The target was ribosome recycling factor from the Microgenomates group, a bacterial protein that helps release ribosomes after translation. The binding site ran across neighboring helices and adjoining loops, and mixed nonpolar patches with many charged side chains.

Target sequence: MIEITSDFRNSLDQITQRLREELKGIRTGRANTGMVEGMPVEAYGGTKMRLIELSSITVDGANALLITPFDPSTIKDIEKAILTSPLGMNPQTEGNRITIRIPPLTEEQRIKYAKMISQLVEDTKNKVRFERDSVRKKIKNMEDAKELTEDERFRLEKEIDEISGKKNEELQELKTSKEKEIMEF

Starting minibinder, 66 residues: SSIEAKMEALEAMMDELEELFQRAVKESSEDSDDEEKAEEDSRIIKQILREIDLVDIMIANLREQQ

Predicted complex (target, then binder):
Amino acid sequence: MIEITSDFRNSLDQITQRLREELKGIRTGRANTGMVEGMPVEAYGGTKMRLIELSSITVDGANALLITPFDPSTIKDIEKAILTSPLGMNPQTEGNRITIRIPPLTEEQRIKYAKMISQLVEDTKNKVRFERDSVRKKIKNMEDAKELTEDERFRLEKEIDEISGKKNEELQELKTSKEKEIMEF
Amino acid sequence: SSIEAKMEALEAMMDELEELFQRAVKESSEDSDDEEKAEEDSRIIKQILREIDLVDIMIANLREQQ
Repeated sequence: MIEITSDFRNSLDQITQRLREELKGIRTGRANTGMVEGMPVEAYGGTKMRLIELSSITVDGANALLITPFDPSTIKDIEKAILTSPLGMNPQTEGNRITIRIPPLTEEQRIKYAKMISQLVEDTKNKVRFERDSVRKKIKNMEDAKELTEDERFRLEKEIDEISGKKNEELQELKTSKEKEIMEF
Repeated sequence: SSIEAKMEALEAMMDELEELFQRAVKESSEDSDDEEKAEEDSRIIKQILREIDLVDIMIANLREQQ
């Protein structure tokens, strides 16, 4: 039935989206504004705000972040917040701009992260396989209860296998793409 | 020195986080029928990865002080 196929696609898309979000947590050595966006800054005489609320944050080359306060009067507050951060970053202030550097990945770190990527992707492929097997069992039970004909079961199973096969290809592409990002920096 | 002691602590924390990551991923695959559990498992994995990223940055910056 069409509803079974749609539910299966939705389940696989949710599984895939969870993997995408997990992979974002593995840093690539490339500077990422998300590293500092939520940094608390005490500005304007004691108001606690997030760095992204006080400044434009952009990537400057491969391994640096450029922070430009919307209000120049907050630059000292922002600099203090960076210096007191547990991350150990050293801001370099020039005019109304602050530059911070993100350390590159070492070869040892790249190898460790590649293993974590592989583990996440393999686990996700296992979830896709488990979901496919569950849906195929449901289809078989519906045929046994005469809610589906043999022809309908066969067509649904073929469609389920095609959807899962395309998803596995997508998961492999996510792995390769993330591994390439890690190895390039 | 104080820098050496801090480095040793951060490296030990990294080893522990890597072990927690492996365990969290393994446990994530044990029950795929529960959508609420799947979301929680993924949240835990993402938190561990963020902590790994933060400790990794701390180690790298501390090494520059040497």

In the starting design, the binder's first helix lay along target K112, M116, L120 and D123, and its connecting loop reached F130. Its second helix ran from target R18 and E22, past I26 and R27, to the loops bearing L87 and P103. All structures and outcomes described here were computed from predictions of the interface, not measured.

The first design, I45L, was predicted to be harmless but no improvement. In the binder's second helix, isoleucine had rested against target E22. Leucine kept that contact and also reached target L120, without evident benefit, so the starting design remained the running best.

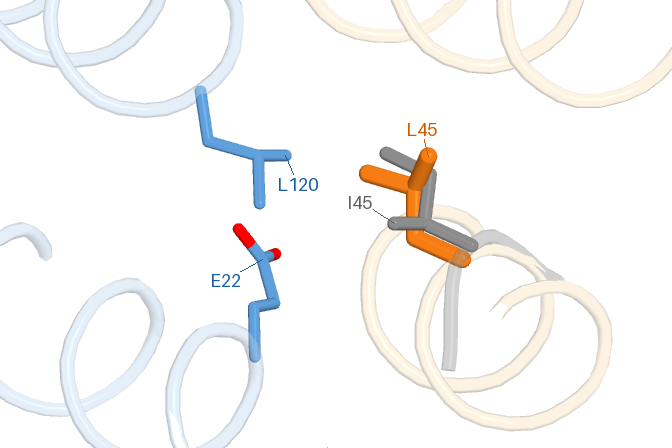
I45L is shown with target E22 and L120, with the old side chain in gray, the new one in orange and target residues in blue. Here and below, any dashes link polar atoms that lie close in one sampled model; a bond that most other predictions lack is treated as absent in the text.

S32N, in the binder's loop, also left the prediction about level and was not kept. Serine and asparagine both lay against target F130, so exchanging one small polar side chain for another changed little at this aromatic ring.

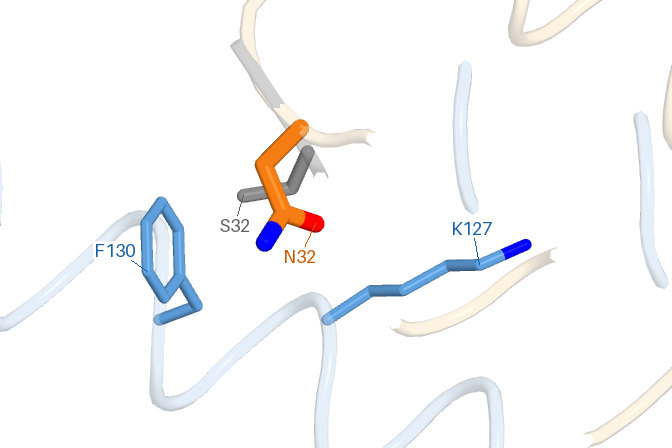
S32N is shown with target K127 and F130.

With L49I, the modelled interface improved. Leucine in the second helix had covered target G25 and I26, and isoleucine touched E22 as well. Because isoleucine branches closer to the backbone, it may have fitted better against the shallow surface around the glycine. This design became the running best.

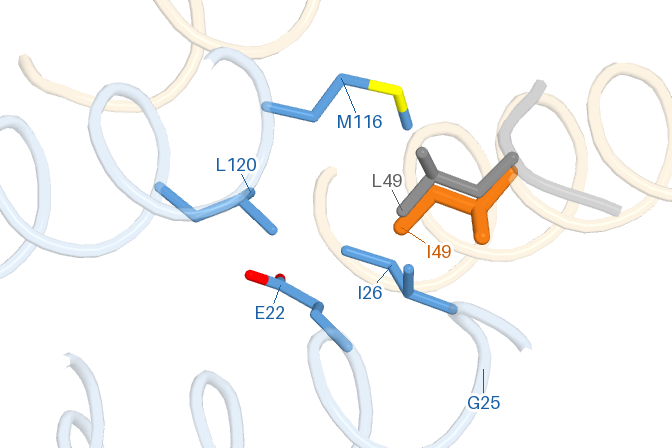
L49I is shown with target E22, G25, I26, M116 and L120.

S29E made no appreciable difference to the prediction and was dropped. Serine, late in the first helix, had only grazed target D123 and K127. Glutamate met target N126 with a hydrogen bond and formed a backbone hydrogen bond with D123. It also brought a negative charge close to that aspartate, which may have offset the gains.

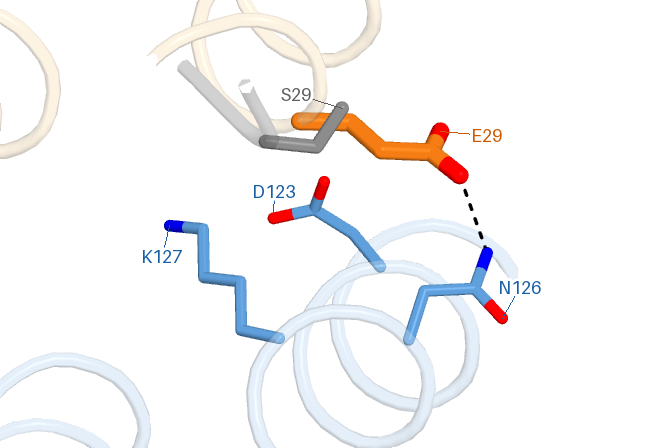
S29E is shown with target D123, N126 and K127.

A design combining E18M, A38P, E39L and I52L came out level with the running best and was not adopted. Binder M18 traded a salt bridge with target K112 for nonpolar contact spanning K112 and M116, while L39 gave up the salt bridge to target R18. Binder P38 remained marginal to the interface, and L52 still met target M116. Elsewhere, binder M14 reached target K112 and binder R63 paired with target E108, but binder S28 lost its hydrogen bond to target K127. Gains and losses may have cancelled.

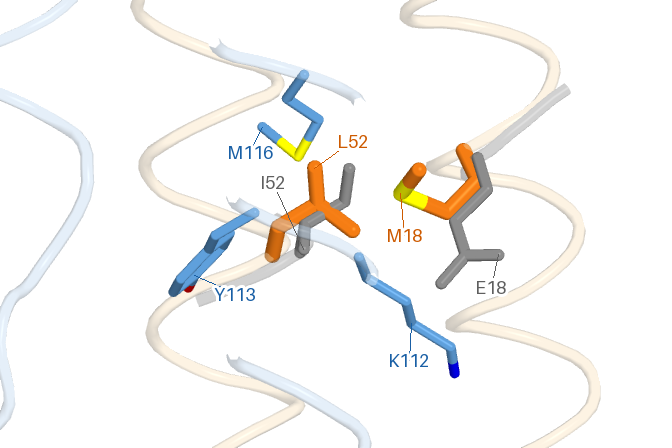
E18M and I52L are shown with target K112, Y113 and M116.

The combination of E18L, S32H, E39D and Q65R came out ahead in the prediction. In the first helix, L18 lost the salt bridge to target K112 but lay against both K112 and M116, whose long side chains offer nonpolar surface. Binder H32 stayed on target F130, and D39 preserved the salt bridge to target R18. At the end of the second helix, where glutamine had made no lasting contact, R65 hydrogen-bonded to target N90 and the backbone of G88.

Binder A38, I52 and R63 also gained contacts with target R18, Y113 and E108, respectively. The retained acid at 39 and the new bonds at 65 plausibly distinguished this design from the preceding one, although no replacement was isolated. All four were carried into the new running best.

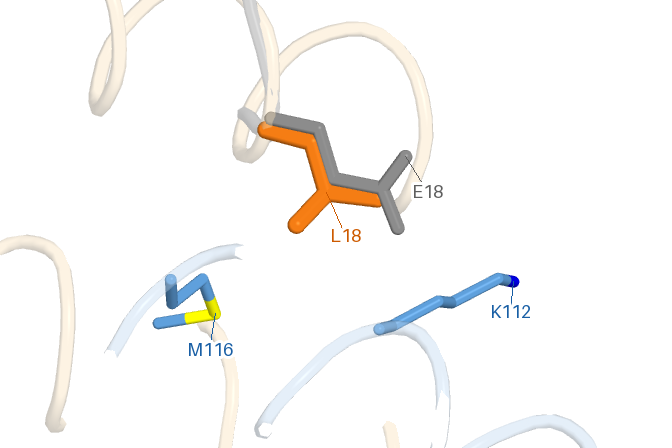
E18L is shown with target K112 and M116.

S42H was predicted to be harmless, with no gain, and was not retained. Serine in the second helix had touched target R18 and hydrogen-bonded to E22. Histidine did both and also bonded to E21, but contacts between binder A38 and target R18, and between binder K46 and target E21, disappeared. The larger ring seemed mainly to redistribute the interactions.

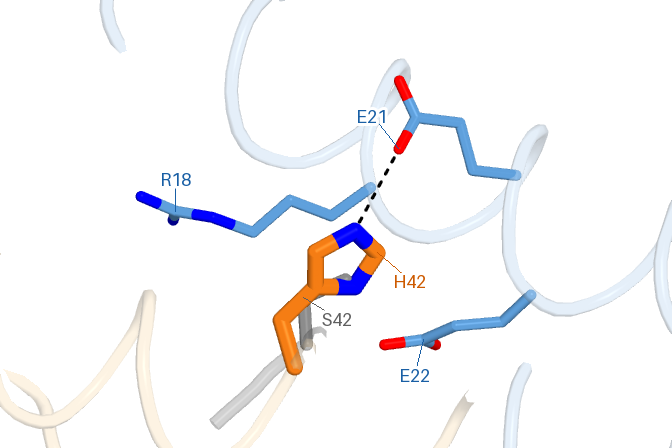
S42H is shown with target R18, E21 and E22.

V25A, E35R, I49K and R65Q together made the design far less likely to bind, by the model, and were discarded. The binder could not be placed reliably, so its new contacts were unknown. Previously, binder V25 had touched target D123, E35 had bonded to target Q14, I49 had covered target G25 and I26, and R65 had held the target's G88 loop. A lysine beside nonpolar I26, or an arginine near the target's positive R18, could have been costly, but neither was tested alone.

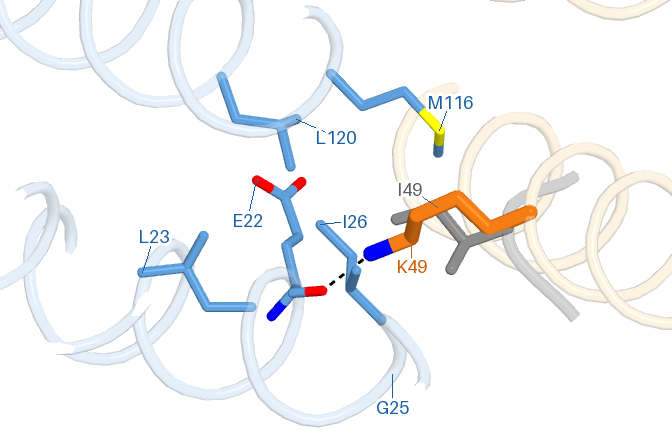
I49K is shown with target E22, L23, G25, I26, M116 and L120.

S29E, tried again on the updated running best, once more had a neutral predicted effect and was left out. Here serine already made the backbone hydrogen bond to target D123. Glutamate added a bond to target N126, and binder S28 gained one to D123, but repulsion between the two acids may again have erased any benefit.

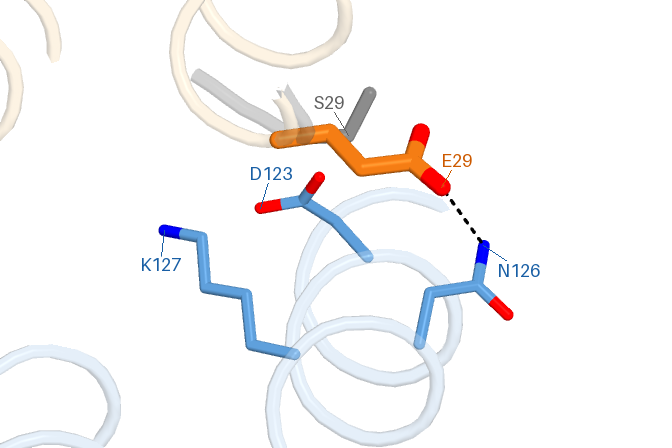
S29E is shown beside target D123, N126 and K127.

Q22L left the modelled interface about as good as before, and glutamine stayed. Leucine turned a glancing contact between the first helix and target Q119 into a closer one. Nonpolar contact with this polar residue apparently offered little.

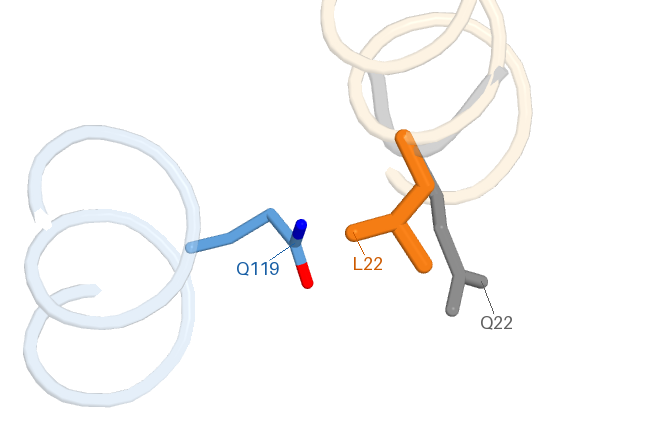
Q22L is shown with target Q119.

The design carrying Q22T, V25Q, K46L and N61M was expected to be a much weaker binder and was set aside. Binder T22 only brushed target Q119, while Q25 hydrogen-bonded to target D123 and spread onto Q119 and L120, bringing a polar group beside a nonpolar patch. Binder L46 lost the salt bridge to target E21 and most of its contact with E21 and E22. Binder M61 lost asparagine's hydrogen bond to the target L87 backbone and lay against M89 and P103 instead. These lost polar interactions were plausible causes, though contacts also shifted at binder L18, I49, I52 and D56.

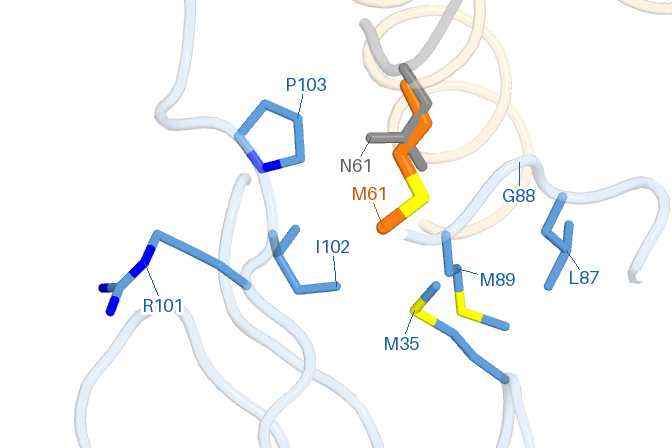
N61M is shown with target M35, L87, G88, M89, R101, I102 and P103.

D53T came out about even in the prediction and was not kept. Aspartate in the second helix had hydrogen-bonded to target Y113 and the R27 backbone. Threonine stayed against R27 but bonded to the G25 backbone. Binder D56 switched its salt bridge from target R27 to K112 and took over the bond to Y113, which may have compensated. Binder L18 and I52 lost contact with target M116 and Y113, respectively. The same shifts at L18, I52 and D56 had occurred in the preceding design, suggesting that they alone did not explain its decline.

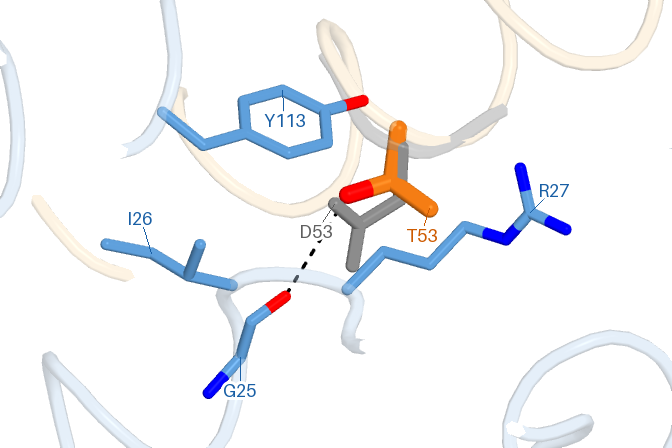
D53T is shown with target G25, I26, R27 and Y113.

Q22P, D33N, M58R and R63E were jointly predicted to be very harmful and were rejected. No dependable binding arrangement emerged, so the reasons could only be inferred. Proline could have disrupted the first helix, arginine put a charge where binder M58 had covered target P86 and L87, and E63 reversed the charge that had paired with target E108. Any relief from removing the acid at binder 33, near target E131, was evidently insufficient.

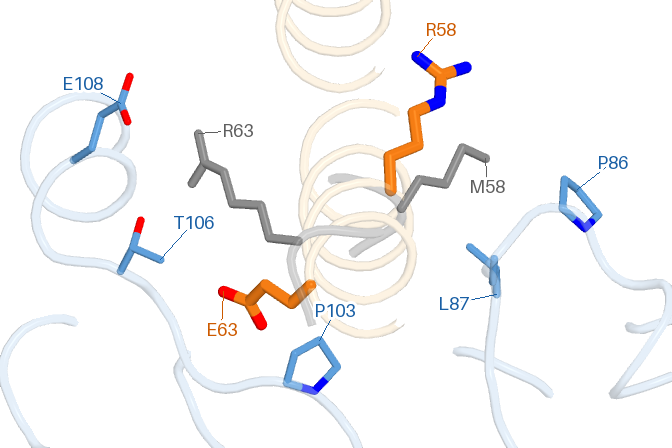
M58R and R63E are laid onto the earlier design's pose, with target P86, L87, P103, T106 and E108.

With M14A, L18F, F21A and N61Y, the modelled interface deteriorated sharply, and the running best stood. Binder position 14 remained peripheral, and F18 kept contact with target K112 and M116. Binder F21 had spanned target M116, Q119 and L120, whereas alanine scarcely reached M116. Binder Y61 exchanged the backbone bond at target L87 for one at R101 and leaned on M89 and P103. Binder K46 and I49 also lost contacts around target E22, although D15, Q22 and V25 gained some along the first helix. Uncovering the nonpolar patch beneath F21 was a likely contributor, but could not be separated from the other changes.

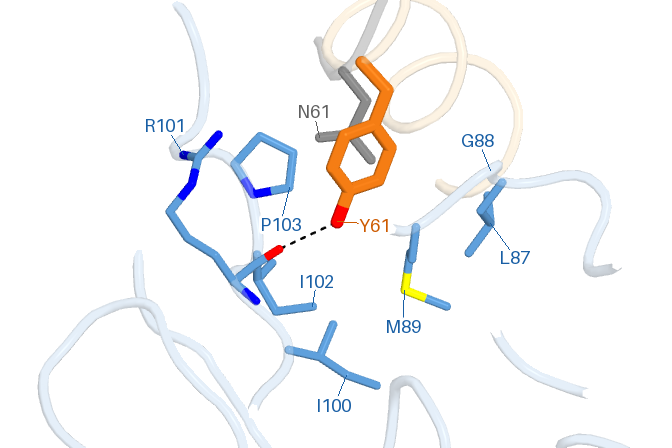
N61Y is shown with target L87, G88, M89, I100, R101, I102 and P103.

The A38L design was about as likely to bind as the running best, by the model, and was not adopted. Leucine kept alanine's contact with target R18 and extended to K127. Extra nonpolar bulk between these flexible, charged residues seemed to be tolerated without being useful.

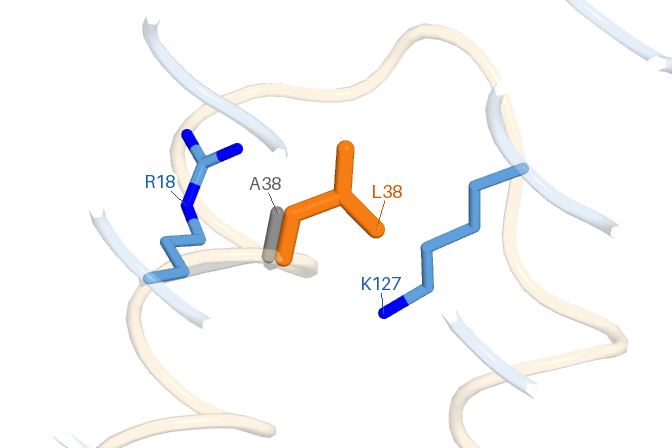
A38L is shown with target R18 and K127.

The design with A38V, I49V, I52T and A60Y came out behind in the prediction and was not kept. Binder V38 still touched target R18, and Y60 extended from target P103 to P104 and T106. However, the shorter V49 no longer reached target E22, and the more polar T52 lost target M116. Binder S42 also lost contact with target R18, and R63 its salt bridge with target E108. Thinner packing in the middle of the second helix may have outweighed the tyrosine's added reach.

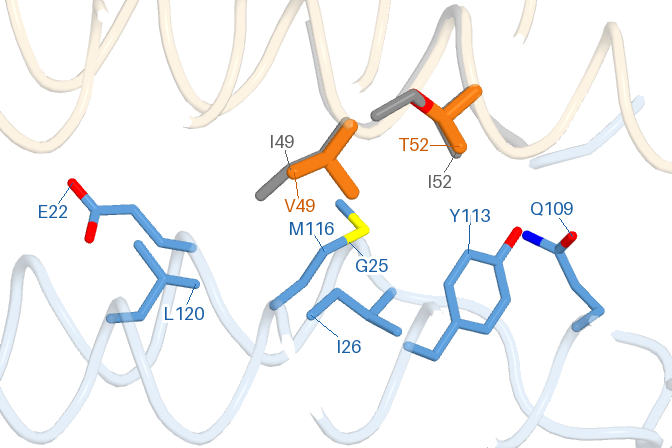
I49V and I52T are shown with target E22, G25, I26, Q109, Y113, M116 and L120.

The best design overall carried L49I together with E18L, S32H, E39D and Q65R, and was expected to be a stronger binder than the starting design. Its interface was predicted with confidence.

Final sequence: SSIEAKMEALEAMMDELLELFQRAVKESSEDHDDEEKADEDSRIIKQIIREIDLVDIMIANLRERQ

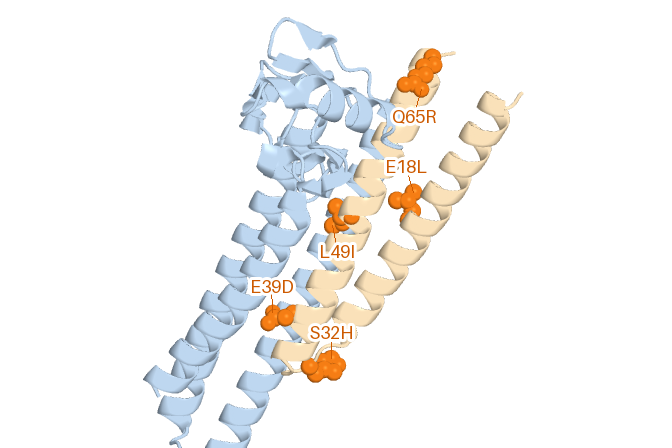
The whole final complex is shown with the target in pale blue, the binder in pale orange and side chains that differ from the start as orange spheres.

Taken together, the predictions favored a binder with a nonpolar center. Binder L18, F21 and I52 surrounded target M116, I49 covered target E22, G25 and I26, and L54, I57, M58 and A60 met the target loops around L87 and P103. Isoleucine at 49 was the only replacement shown to help the prediction on its own. Around this center, the favored design matched polar partners: an acid at binder 39 for target R18, K46 for target E21, D56 for target R27, R63 for target E108, and hydrogen-bond donors at 61 and 65 for the target backbone at L87 and G88.

Extra contacts at binder 22, 29, 38, 42 and 45 brought no predicted gain. The changes to avoid were inferred only from combined replacements: shrinking F21, shortening or charging I49, making I52 or M58 polar, placing proline within the first helix, removing the charge pairs at 46 and 63, and exchanging N61 for a bulky side chain.